The binder covers a mostly helical surface of a protein-tyrosine phosphatase from Tremellales, together with the adjoining loops and the edge of a strand. It is a minibinder of 67 residues.

Target sequence: MGSKSTGPPLIITPNLFGTVEPAVYRSASPTAAQVPFLASLSLKTIISLTAEHPIKPLLQFVKASNVNFVHLGVSLWFPLTDWKPIRDEVVKAALEMILDTRNHPILLIDPFGIHQVGCVVGALRQMQGWNFASIRLEYRTFSGPTKYRYADEQYIELFDPDLINLPPFERLPQWFVPQYTAQSIEL

Starting binder: MTKEEQLEELLEEFVEELIEAGVSPEKAEKLAEDVKANGGLPSPKVKEFLYSNPKLREKQKRRRKRR

In silico complex, binder last:
Amino acid sequence: MGSKSTGPPLIITPNLFGTVEPAVYRSASPTAAQVPFLASLSLKTIISLTAEHPIKPLLQFVKASNVNFVHLGVSLWFPLTDWKPIRDEVVKAALEMILDTRNHPILLIDPFGIHQVGCVVGALRQMQGWNFASIRLEYRTFSGPTKYRYADEQYIELFDPDLINLPPFERLPQWFVPQYTAQSIEL
Amino acid sequence: MTKEEQLEELLEEFVEELIEAGVSPEKAEKLAEDVKANGGLPSPKVKEFLYSNPKLREKQKRRRKRR
Repeated sequence: MGSKSTGPPLIITPNLFGTVEPAVYRSASPTAAQVPFLASLSLKTIISLTAEHPIKPLLQFVKASNVNFVHLGVSLWFPLTDWKPIRDEVVKAALEMILDTRNHPILLIDPFGIHQVGCVVGALRQMQGWNFASIRLEYRTFSGPTKYRYADEQYIELFDPDLINLPPFERLPQWFVPQYTAQSIEL
Repeated sequence: MTKEEQLEELLEEFVEELIEAGVSPEKAEKLAEDVKANGGLPSPKVKEFLYSNPKLREKQKRRRKRR
């Protein structure tokens, strides 16, 4: 058994790529070498959470694959007037898109795949009723020991699920349990 | 600290929070082992447990109200 790999890797995943729920993915912004991986996800939507300018290979992929590139960090841009890591308006727009299956499959990105993505995903887990230790565990799994920010975790902990308007029931993802919402209200 | 050390600390907090919410220590440790084996992320089984446990949802609801 002495043979080496017969060729270079053809497809590499974006940094910190993960599945949030079926048809909902997260990652750092892909590099040129990582853009081809995106075809494997059959994406309908890419949500970019910051004002980072998308690289040309990503824009070419978006046009060629008829993907809806939703640049929330630009379209909902507002000068920072407080210390929040991400604006409520961006989180609200992202979550309302994630919770609507007409947008699936979705890839959620920011430059590093940690901070703004982590806040949106953590807020989703609040809506799903995860206990905070589980939510922080997920956030820090992606940030690692050196890159977590207390401001991100505070945003997530204080997030109010009532901010989010759900789509009609027939468009809710199967993994977002309507019984959870009804049970949460009854408690 | 290392990634492994961070995970262990986070899993201790995870177990403590579950026990405080009334989950038996044995069950809490089994759930933590599943999370550890799943790379620090709740598996589908752990996600179902979190959804199905009303004591956990009640505790999370109180945490949000104290903001």

All structures and effects here come from comparing computed models, and none is measured. Each design makes replacements in the reference, the best binder so far, and is judged against it.

## Leu41 to Lys

Our model estimates that Leu41 to Lys greatly diminishes binding. This loop leucine rests against the target's Glu138, Thr141 and Phe142, and with lysine the binder cannot be placed reliably. A charged tip probably suits this partly nonpolar patch poorly, despite the glutamate. The starting binder remains the reference.

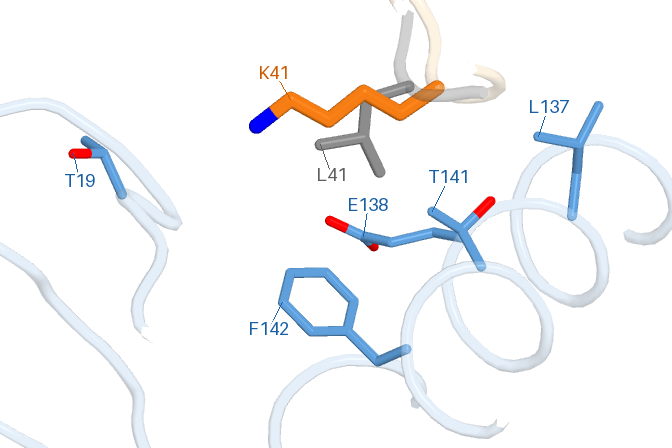
Leu41 to Lys, laid onto the earlier pose near Glu138, Thr141 and Phe142, with the old side chain gray, the new one orange and target residues blue. These views use one predicted model apiece and draw its polar contacts as dashes; only those that persist from model to model count as bonds in the text.

## Arg57 to Pro

Variant Arg57 to Pro, scored against the target, gives a large predicted loss in affinity. Arg57, in helix 4, touches the target's Gln183, while the variant has no dependable placement. Proline lacks a backbone amide hydrogen and may disrupt the helix.

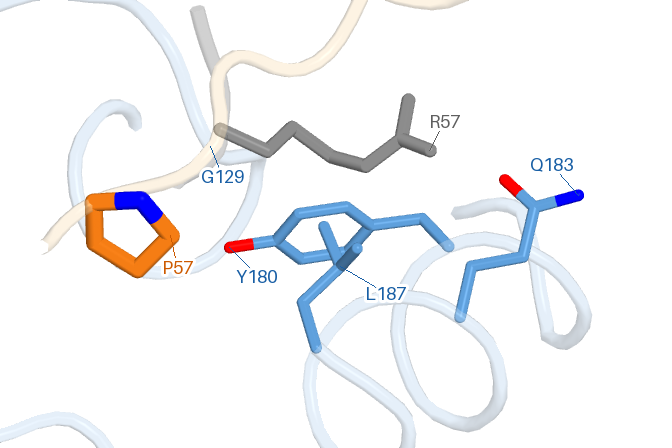
Arg57 to Pro, laid onto the earlier pose near the target's Gly129, Tyr180 and Gln183.

## Gln6 to Phe and Arg66 to Gln

The variant with Gln6 to Phe and Arg66 to Gln is predicted to bind more strongly than the reference. In helix 1, Phe6 keeps contact with the target's Arg140 and Pro145, trades a hydrogen bond to the Gly144 backbone for packing, and reaches Tyr148. Position 66, in helix 4, makes no lasting contact either way. The binder's Lys3 leaves Pro145, and its Gln60 leaves Phe132. The added nonpolar packing is a plausible cause, but neither replacement is tested alone. Both enter the reference.

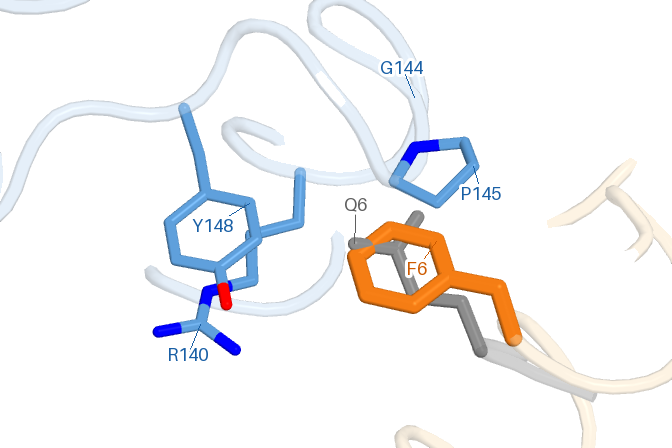
Gln6 to Phe beside the target's Arg140, Gly144, Pro145 and Tyr148.

## Leu56 to Phe

Per the model, Leu56 to Phe probably boosts affinity. Both side chains lie against the target's Asn131 from helix 4. Elsewhere, the binder's Glu17 gains a hydrogen bond to the target's Phe132 backbone, and Gln60 regains that residue, so the larger ring may help seat its neighbours. Phe56 is carried forward.

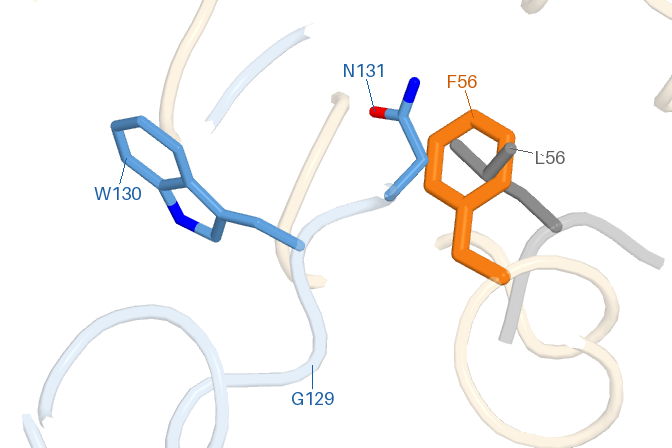
Leu56 to Phe beside the target's Gly129, Trp130 and Asn131.

## Gln60 to Arg

Our model estimates that Gln60 to Arg diminishes binding. From helix 4, Gln60 hydrogen-bonds to the target's Gln126 and Trp130 backbone and lies against Asn131 and Phe132. Arginine only grazes Gln126, Met127 and Gly129, and the binder's Glu17 and Arg63 lose their links to Phe132. A compact, neutral amide seems to fit better, and Gln60 stays.

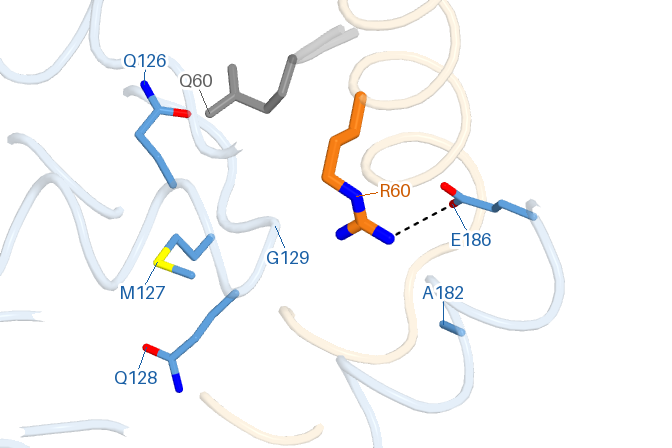
Gln60 to Arg near the target's Gln126, Met127 and Gly129, with the old binder laid onto the new pose.

## Glu13 to Met

Variant Glu13 to Met shows a large loss in computed affinity. Glu13, in helix 1, forms a salt bridge with the target's Arg136. Uncharged methionine merely brushes Ala133, Arg136 and Arg140, and the binder's Glu17 loses its bond to the Phe132 backbone. The charge pair appears important.

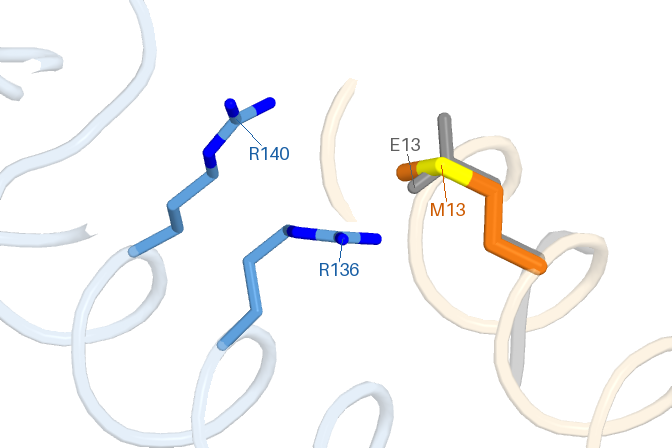
Glu13 to Met beside the target's Arg136 and Arg140.

## Arg64 to Met

The Arg64 to Met variant is expected to bind far more weakly than the reference. Arg64, in helix 4, lies against the target's Asp160 and Pro161, whereas methionine finds no stable partner. The binder shifts, loosening Glu17 and Gln60 from the target's Phe132 and Gln60 from Gln126. A positive charge near Asp160 may help position this helix.

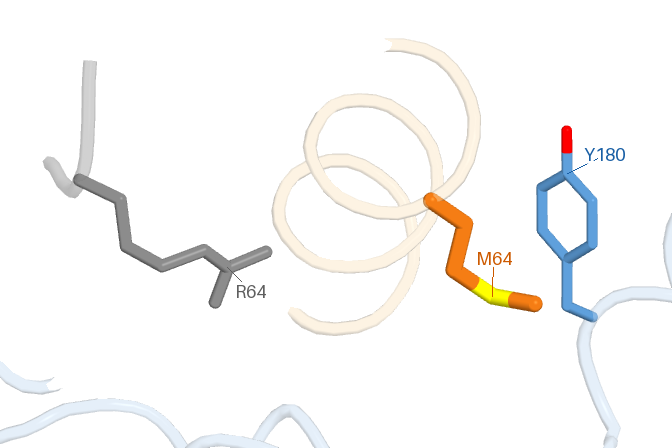
Arg64 to Met near the target's Tyr180, with the old binder laid onto the new pose.

## Leu50 to Val

Per the model, Leu50 to Val probably lowers affinity sharply. Leu50, in helix 3, spans the target's Trp130 and Ser134, but the shorter valine reaches only Trp130. The binder's Glu17 also loses its hydrogen bonds to the target's Asn131, Phe132 and Ala133, suggesting that leucine supports this neighbouring network.

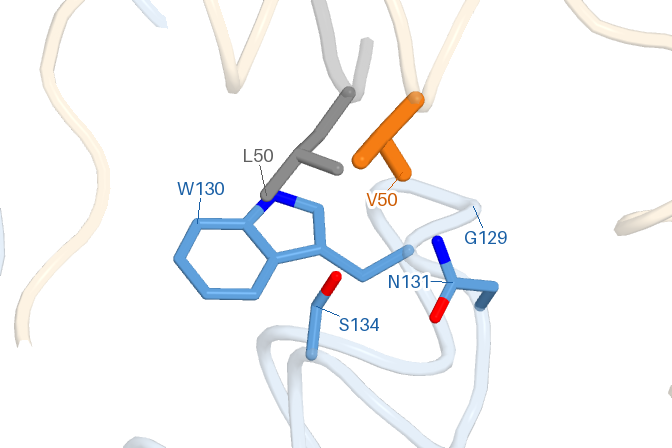
Leu50 to Val beside the target's Trp130, Asn131 and Ser134.

## Tyr51 to Arg

Our model estimates that Tyr51 to Arg boosts binding. In helix 3, tyrosine hydrogen-bonds to the target's Glu21 and touches Gln128, Trp130 and Gln179. Arginine gives up Trp130 but keeps the glutamines, forms a salt bridge with Glu21 and hydrogen-bonds to the Trp175 backbone. Complementary charge likely explains the gain, and Arg51 joins the reference.

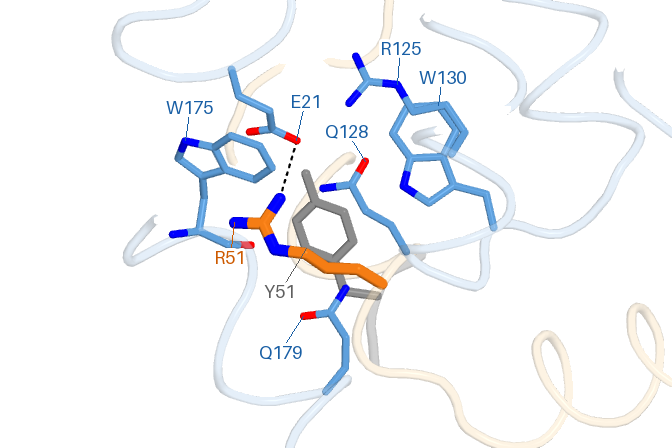
Tyr51 to Arg among the target's Glu21, Gln128, Trp130, Trp175 and Gln179.

## Gln60 to Glu

Variant Gln60 to Glu gives a predicted loss in affinity. The glutamine's packing against the target's Asn131 and Phe132 gives way to glancing contacts with Gln126, Trp130, Phe132 and Glu157. The binder's Arg57 loses its bond to the Met127 backbone, and Arg64 leaves Asp160. Since arginine also fares worse, this position seems to prefer a neutral side chain.

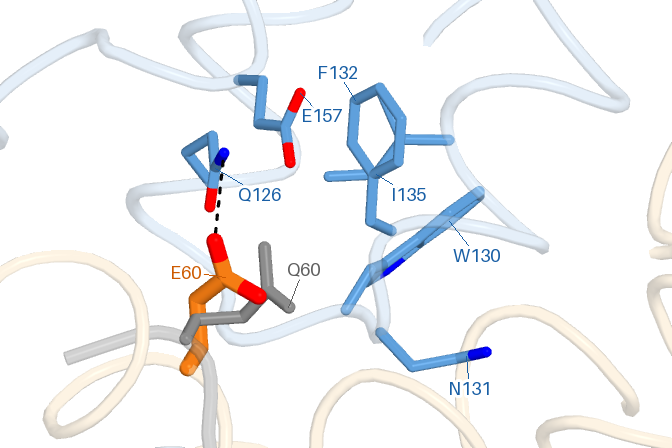
Gln60 to Glu near the target's Gln126, Asn131, Phe132 and Glu157.

## Leu11 to Tyr

The Leu11 to Tyr variant is predicted to show much weaker binding than the reference. Both residues touch the target's Leu137 from helix 1, so the contacts do not explain the loss. The bulkier, more polar tyrosine may disturb the binder's own packing.

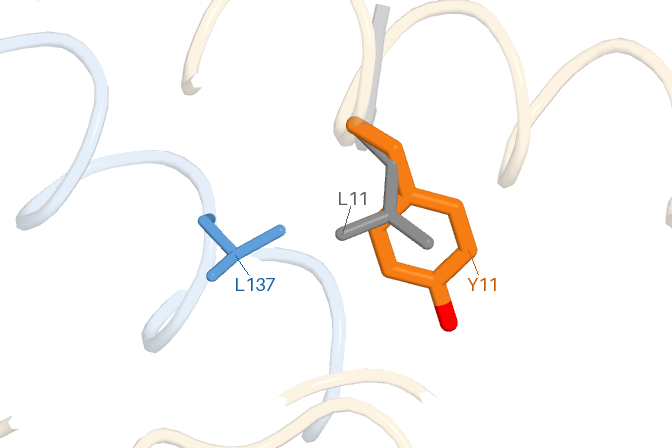
Leu11 to Tyr beside the target's Leu137.

## Gly40 to Leu and Gln60 to His

Per the model, Gly40 to Leu with Gln60 to His probably lowers affinity greatly. In the reference, the backbone of loop residue Gly40 hydrogen-bonds to the target's Thr141, and Gln60 meets Asn131 and Phe132. The variant yields no trustworthy complex, and the loss cannot be assigned to either replacement.

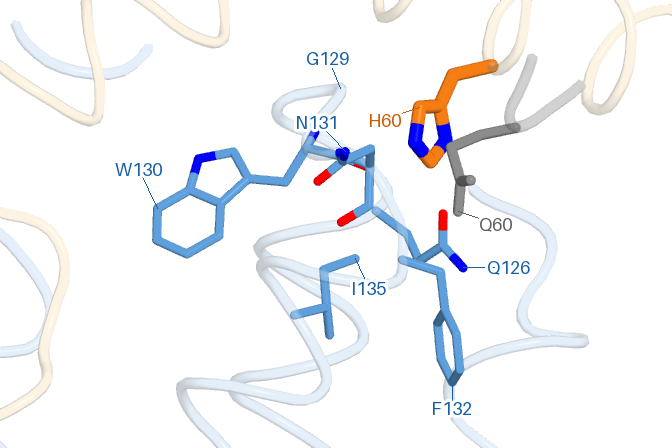
Gln60 to His near the target's Gln126, Asn131 and Phe132.

## Glu17 to Arg

Our model estimates that Glu17 to Arg severely diminishes binding. From helix 1, Glu17 hydrogen-bonds to the target's Asn131 and the backbone of Phe132 and Ala133, while resting on Ala133. With arginine, the binder's position becomes uncertain. A carboxylate suits the exposed backbone amides at the start of a target helix, whose hydrogen bonds arginine's side chain cannot accept.

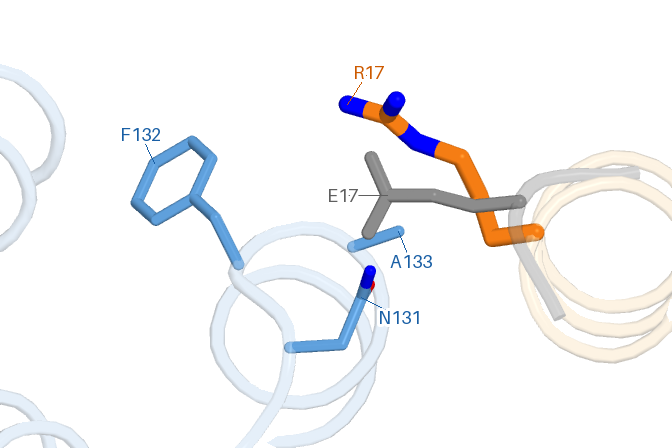
Glu17 to Arg beside the target's Asn131, Phe132 and Ala133.

## Leu41 to Lys in the current reference

Variant Leu41 to Lys again shows a large predicted loss in affinity. Here lysine does settle against the target's Thr141 and Phe142, but it loses Glu138 instead of forming a salt bridge. The binder's Arg57 also releases the Met127 backbone. Both backgrounds point to a preference for nonpolar leucine.

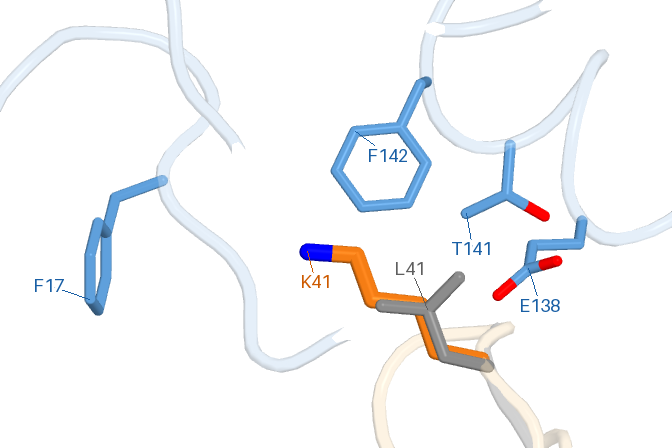
Leu41 to Lys near the target's Phe17, Glu138, Thr141 and Phe142.

## Phe6 to Leu

The Phe6 to Leu variant is expected to bind on par with the reference. Leucine keeps the target's Arg140, Gly144 and Pro145 and loses Tyr148. Nonpolar bulk therefore seems sufficient, with no need for a ring. The reference keeps Phe6.

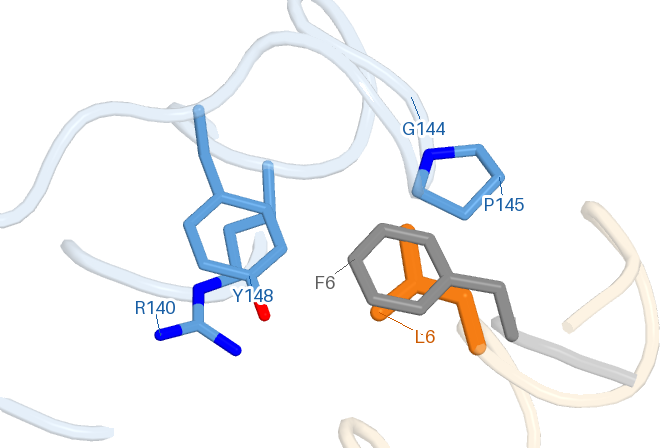
Phe6 to Leu beside the target's Arg140, Gly144, Pro145 and Tyr148.

## Gly40 to Glu

Per the model, Gly40 to Glu probably lowers affinity drastically. Glycine's backbone bonds to the target's Thr141, whereas the variant cannot be positioned with confidence. The loop may need glycine's flexibility or small size, which would also fit the loss in the design containing Leu40.

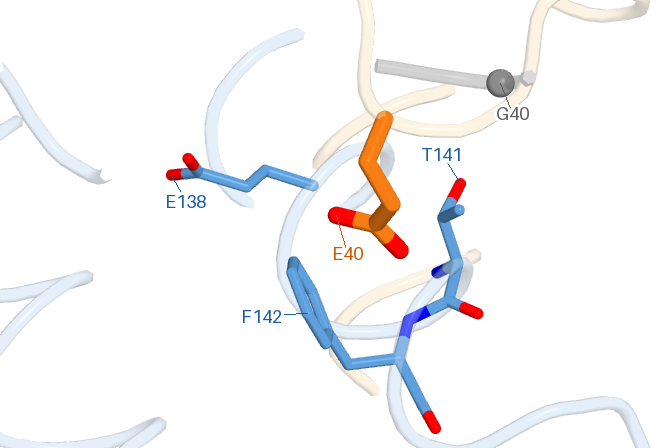
Gly40 to Glu, laid onto the earlier pose near the target's Glu138, Thr141 and Phe142.

## What the predictions favor

The best design carries Gln6 to Phe, Tyr51 to Arg, Leu56 to Phe and Arg66 to Gln. It is predicted to bind far better than the start, with a confidently modelled interface.

Final binder: MTKEEFLEELLEEFVEELIEAGVSPEKAEKLAEDVKANGGLPSPKVKEFLRSNPKFREKQKRRRKQR

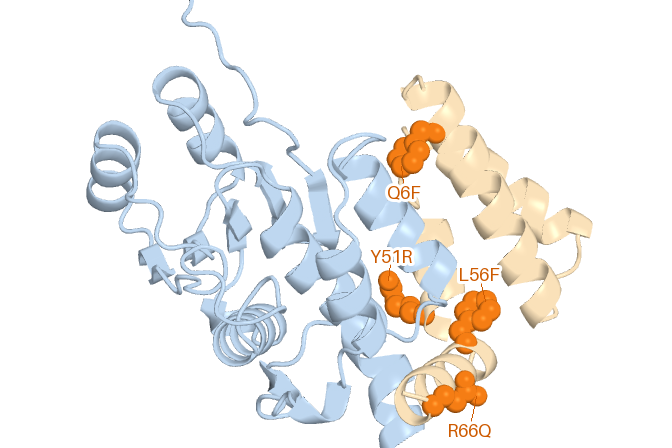
The final complex, with the target pale blue, the binder pale orange and the side chains that differ from the start as orange spheres.

The predictions favor nonpolar cover along the target's surface from Trp130 to Pro145. The binder's Leu10, Leu11, Phe14 and Val35 gather around Leu137, Leu41 meets Phe142, and Leu50 and Phe56 meet Trp130. Position 6 accepts phenylalanine or leucine against Pro145.

Around these, the favored polar groups are specific: the binder's Glu13 opposite Arg136, Glu17 at the Phe132 and Ala133 backbone, Arg51 opposite Glu21, Arg64 near Asp160, and neutral Gln60 beside Asn131 and Phe132.

The models argue against removing the charges at binder positions 13, 17 and 64, placing lysine at 41 or a charge at 60, shortening Leu50, enlarging Leu11 to tyrosine, putting proline at 57, or giving Gly40 a side chain.